Q: The target is an N-acetyltransferase from Acidimicrobiales, possibly a single domain of it.

Target sequence: MTQTAPDDLEVLHDEEADRYLLRRGGDLVGTLAYRSVDRPGADTVNVFSTTISPAVRGQGLGEVLVRGALDDLRTRGTSVMASCWYVADFLDANADYQDLRADG

Starting binder: QGIEFSIYFEVDDKYLNIELEEDGYLVLSIGDPNRKPKEPEKEIKIPLTEEEFEKLLNLMPEIDPEELEKKMTAEEAEEYVKKIVEEIKNQ

Predicted structure:
Amino acid sequence: MTQTAPDDLEVLHDEEADRYLLRRGGDLVGTLAYRSVDRPGADTVNVFSTTISPAVRGQGLGEVLVRGALDDLRTRGTSVMASCWYVADFLDANADYQDLRADG
Amino acid sequence: QGIEFSIYFEVDDKYLNIELEEDGYLVLSIGDPNRKPKEPEKEIKIPLTEEEFEKLLNLMPEIDPEELEKKMTAEEAEEYVKKIVEEIKNQ
């Protein structure tokens, strides 16, 4: 909730819908969807979908959404599985988020 | 660059992955979830305009993957996705 980026970007957690939303100037421009995973230990979610509106693709906004979501999940103590290839690739490329990864 | 649309689910004994690649091609990949996810058995590429992609984005979050995973074979799920895309293109 506290992350602000240039150009009025905001990542919000819609906990009722199991989604993180990326807004730009109030307009919804991206969504990251997850579902809870039933396993022992810490709470775990599986991120299965990441979407950015085609009107704003190629501007690095997918990375903003993923970073915002993962940062929030870290503060909640939630581990992450990523079946969606976009986030799986992001985790593979970004060592500073590997501590969240549950599949390891 | 960058694939900023990615949805993954498993039906029957296959995975289905849907991504946006190259300037608006929607790519449906189907393969064995017990092998590397980026080595699909089948790949279908469908060109979408920005308008068509916006319509798809509005529909996909309303699709319940659990229902697909419980009620369809992989072939049926493939055809279901293709039918949605065809309906979008006919609007």

A: All structures and outcomes here are computed predictions, and none is a laboratory measurement.

Q: Round 1 is E21Y, in the binder's second strand, where the glutamate has no lasting contact with the target. What happens?

A: It comes out behind the starting design in the prediction. The binder can no longer be placed reliably on the target, and the contacts do not explain why.

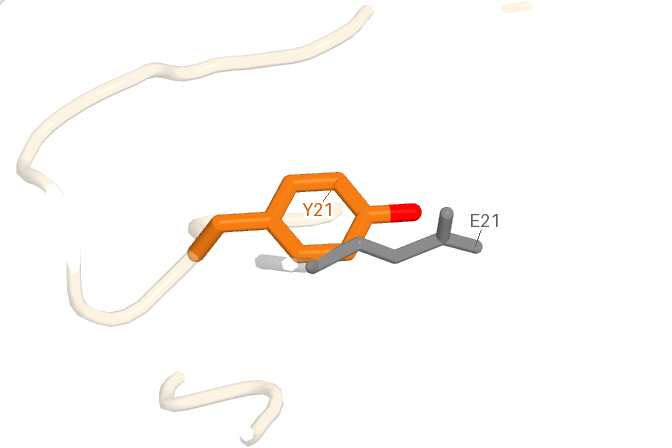
E21Y, with no target residue near enough to draw; in close-ups the old side chain is gray, the new one orange and target residues blue. Throughout, dashed lines are the polar contacts of just the one model drawn; the description keeps to bonds found in a majority of the models.

Q: Round 2 is I3V, in a binder loop that grazes target Y86. How does it fare?

A: Predicted binding is essentially unchanged, so the starting design remains the current lead. Valine brushes target I52 instead, and such marginal contacts probably count for little.

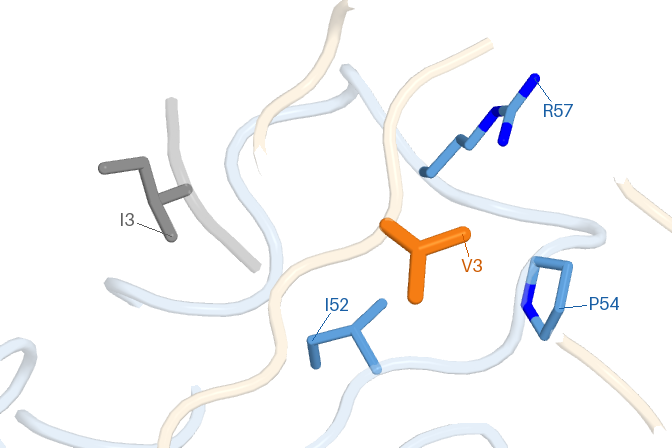
I3V, with the old binder overlaid on the new pose, beside target I52, P54 and R57.

Q: Round 3 is E4V, in the binder's first strand. The glutamate pairs backbones with target I52, rests against I52, G62 and Y86, and hydrogen-bonds to the G58 and G62 backbones.

A: This is a predicted gain, and E4V becomes the current lead. Valine keeps the pairing and meets target P54 and R57, while binder E22 reaches target R57 and G58. Valine's preference for strands may steady the paired backbone.

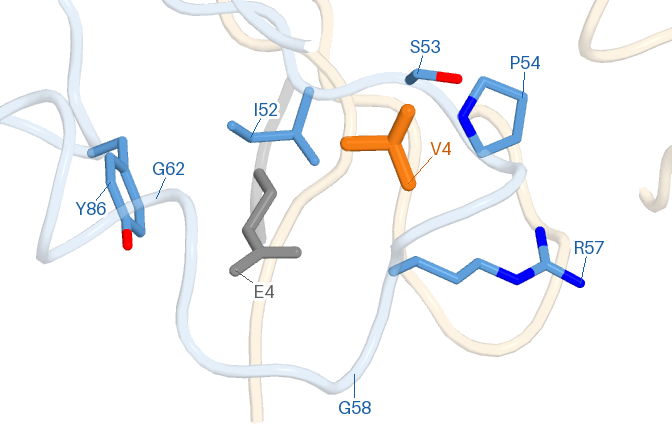
E4V among target I52, P54, R57, G58, G62 and Y86.

Q: What about round 4, E69M? This glutamate in the binder's second helix forms a salt bridge with target R35.

A: The substitution is predicted to weaken binding. Uncharged methionine finds no steady partner, which suggests the charge pairing matters.

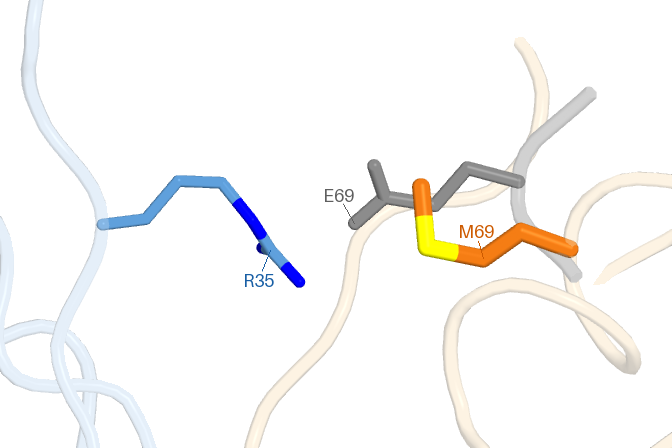
E69M beside target R35.

Q: Round 5 is K38E. The binder's loop lysine lies against target W85 and forms a salt bridge with D89.

A: The result is a predicted loss. Glutamate holds neither contact, although binder P37 now meets W85. Target D89 probably repels the negative charge.

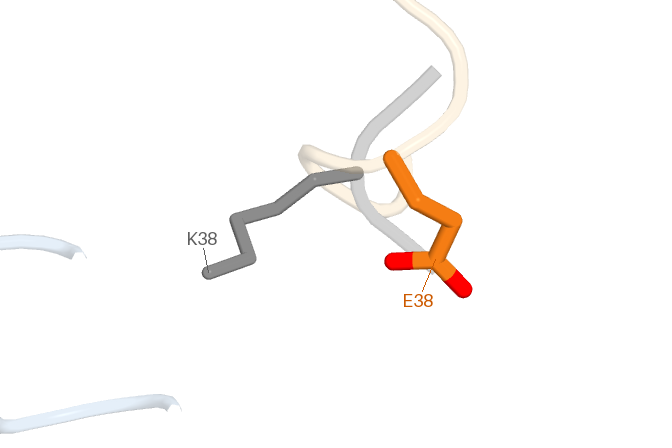
K38E, with the old binder overlaid on the new pose and no target residue near enough to draw.

Q: And round 6, K38R, replacing that same lysine beside target W85 and D89?

A: It comes out level in the prediction and is not kept. Arginine preserves both contacts, as expected of another long, positive side chain.

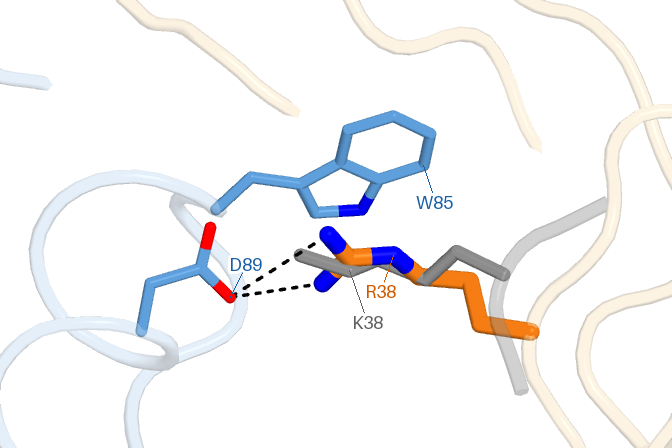
K38R with target W85 and D89.

Q: Round 7 is L57A, in the binder's first helix, where leucine touches target P54.

A: It comes out far ahead in the prediction and joins the current lead. Alanine still touches P54, binder F53 now meets target R57, and binder P61 meets target T51. The smaller side chain may let the helix settle closer.

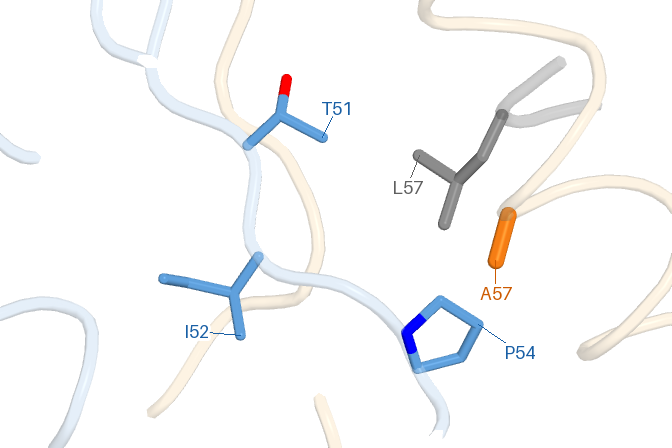
L57A near target T51, I52 and P54.

Q: Round 8 is Y8Q, in the binder's first strand. Tyrosine pairs backbones with target F48 and leans on S83.

A: The predicted loss is large. Glutamine keeps both contacts and adds a hydrogen bond to target W85, so the contacts alone do not explain it. The ring may support the interface or the binder's fold.

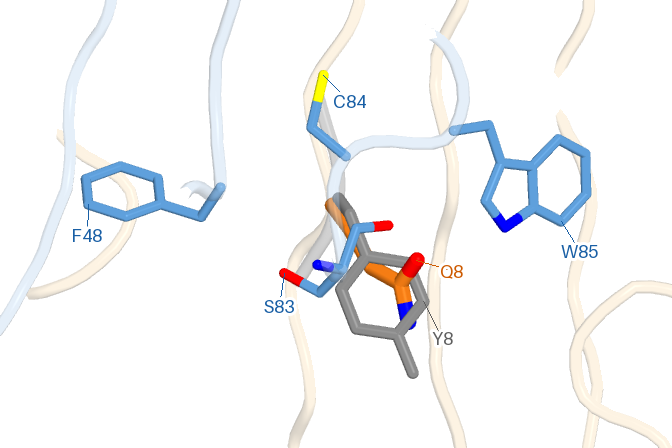
Y8Q with target F48, S83, C84 and W85.

Q: How does round 9 go, with E19Y? This glutamate in the binder's second strand only skims target W85 and Y86.

A: It is predicted to weaken binding greatly. No dependable bound arrangement emerges, perhaps because another ring crowds those target aromatics.

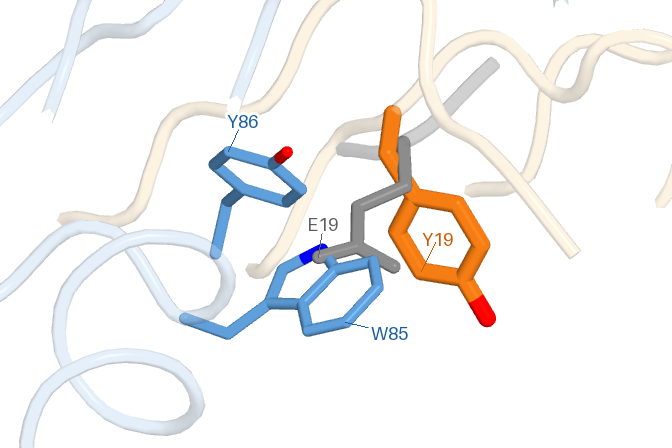
E19Y beside target W85 and Y86.

Q: Round 10 is I3V+K38R. The binder's isoleucine now rests on target Y86, and its lysine contacts W85 and D89.

A: The pair comes out ahead in the prediction, and both enter the current lead. Those contacts persist, while binder S6 gains a hydrogen bond with target S49, binder Y8 reaches C84, and binder N17 bonds to the W85 backbone. Each substitution was neutral alone on an earlier lead, so neither can take the credit.

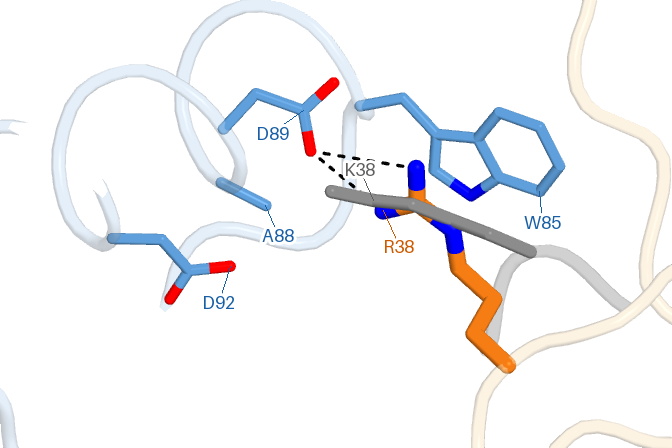
K38R with target W85, A88, D89 and D92.

Q: Round 11 is R38V, replacing the binder arginine that lies on target W85 and pairs with D89.

A: It falls far behind in the prediction. Valine hardly reaches W85, the salt bridge disappears, and so do the contacts gained in round 10. It probably lacks both the length and the charge needed here.

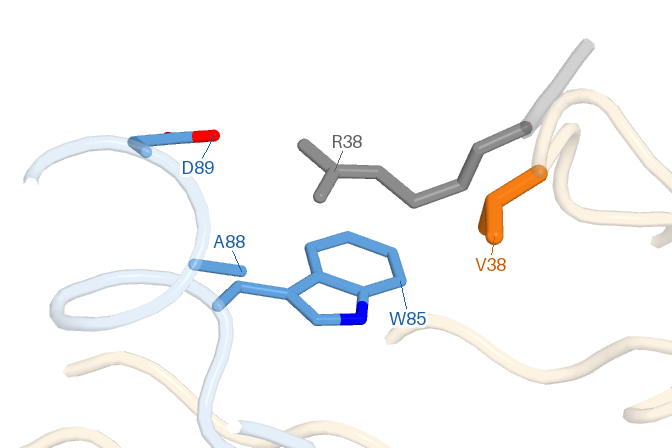
R38V near target W85, A88 and D89.

Q: Round 12 is S6F, in the binder's first strand. Serine pairs backbones with target T50 and hydrogen-bonds to S49 and the Y86 backbone.

A: A large predicted loss follows. Phenylalanine presses against target T50, C84 and Y86 but gives up the Y86 hydrogen bond, and binder Y8 and N17 lose contacts too. The ring may be too bulky for this space.

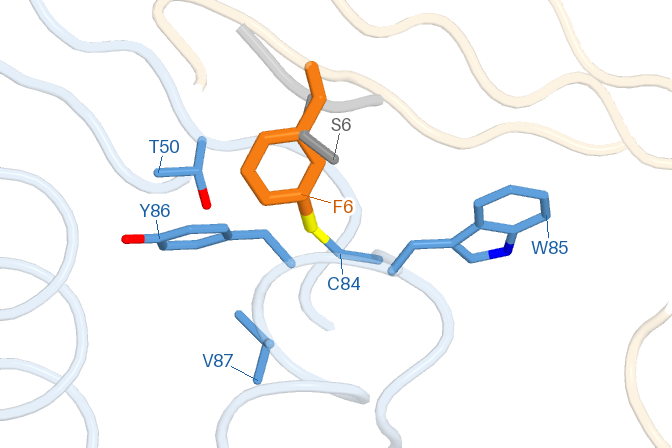
S6F among target T50, C84, W85, Y86 and V87.

Q: Round 13 is N17K+E43D, in the binder's second and fourth strands. Asparagine touches target W85 and bonds to its backbone, while glutamate only grazes it.

A: Together they are predicted to weaken binding sharply. Lysine touches W85 without the hydrogen bond, aspartate has no steady contact, and binder S6 and E19 lose their bonds to the target Y86 backbone. Disruption of this network is a plausible cause, but neither substitution is isolated.

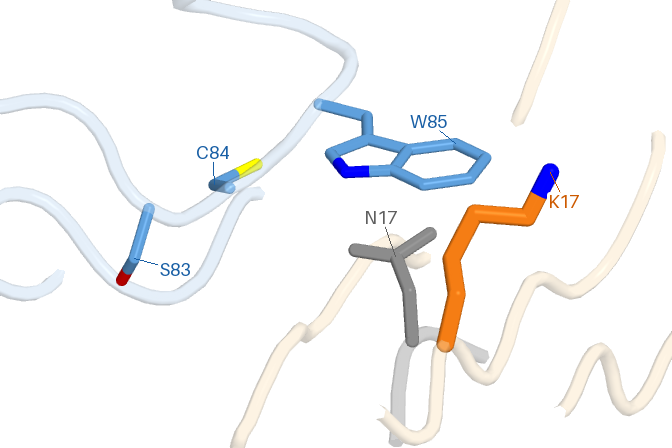
N17K near target S83, C84 and W85.

Q: Round 14 is F5I+I7K, both in the binder's first strand. Phenylalanine lightly touches target S49, T50 and T51, and isoleucine sits against F48 and S49.

A: This pair comes out behind in the prediction. Binder I5 meets target T51, and binder K7 hydrogen-bonds to S49 but leaves F48. Binder S6, N17 and E19 each lose a hydrogen bond, so the strand may have shifted, through either substitution or both.

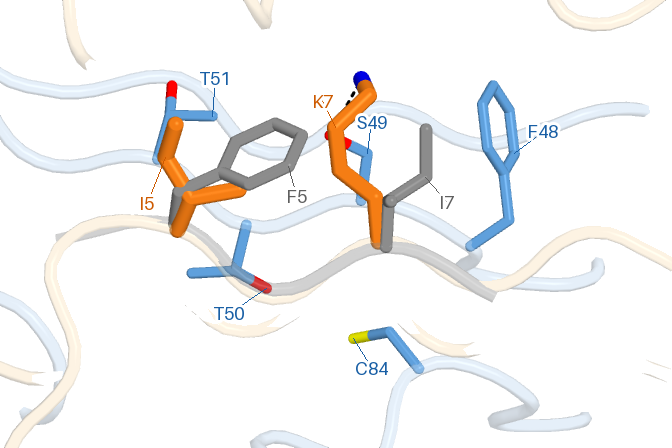
F5I+I7K along target F48, S49, T50, T51 and C84.

Q: What does P65Q do in round 15? This proline in the binder's second helix makes glancing contact with target R35 and F48.

A: It brings a large predicted loss. Glutamine settles against F48, yet the contacts gained in round 10 vanish. Proline's rigidity may help position the helix.

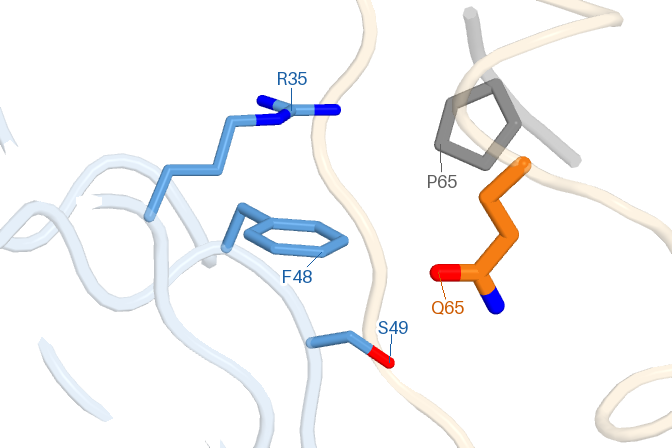
P65Q near target R35, F48 and S49.

Q: Round 16 is R38L, again at the binder arginine contacting target W85 and D89.

A: Binding is predicted to weaken. Leucine only brushes W85 and cannot form the salt bridge, and binder P40 also leaves W85. As with valine, hydrophobicity seems a poor replacement for reach and positive charge.

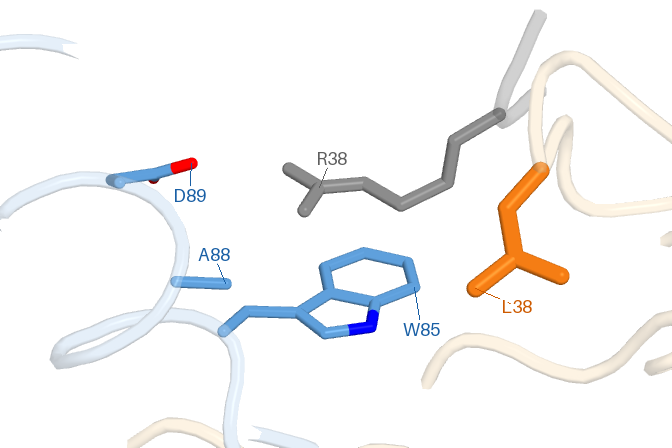
R38L beside target W85, A88 and D89.

Q: Round 17 is F5S, at the binder phenylalanine that skims target S49, T50 and T51.

A: It ends up far behind in the prediction. Serine hydrogen-bonds to T51, but binder S6, N17 and E19 lose the same bonds as in round 14. Both replacements remove the ring, which may brace the binder's fold.

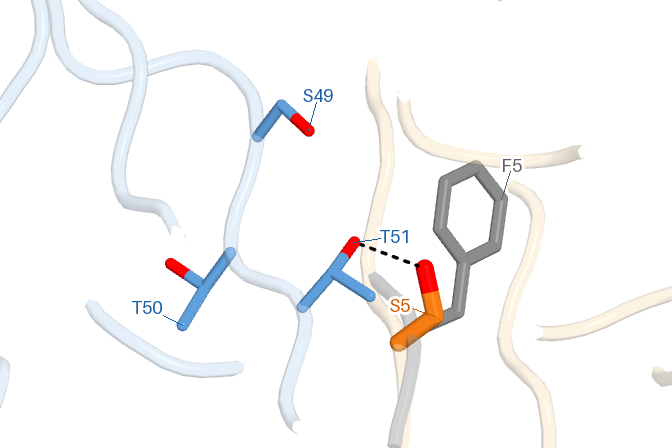
F5S along target S49, T50 and T51.

Q: Which design is best overall?

A: The round 10 design, carrying I3V+E4V+K38R+L57A. It comes out far ahead of the start in the prediction, with a confidently modelled interface.

Final binder: QGVVFSIYFEVDDKYLNIELEEDGYLVLSIGDPNRKPREPEKEIKIPLTEEEFEKLANLMPEIDPEELEKKMTAEEAEEYVKKIVEEIKNQ

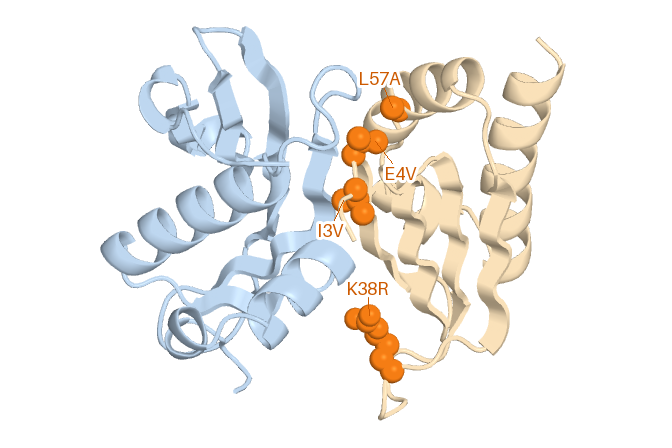
The whole final complex, with the target pale blue, the binder pale orange and side chains that differ from the start as orange spheres.

Q: What does this target want from a binder?

A: The predictions favor a strand whose positions 4, 6 and 8 pair backbones with target I52, T50 and F48. They prefer valine at 4, small polar serine at 6 and tyrosine at 8, with phenylalanine retained at 5.

Around target W85 and Y86, the favored design has N17 and E19 hydrogen-bonding to the target backbone. Binder position 38 does best with lysine or arginine, lying along target W85 and pairing with D89. The binder's helices favor small alanine at 57 against target P54, proline at 65, and glutamate at 69 opposite target R35.

The predictions disfavor large rings at binder positions 6, 19 and 21, removing the rings at 5 and 8, and acidic or aliphatic residues at 38. A new contact is no guarantee of a predicted gain, especially when existing hydrogen bonds or salt bridges are lost.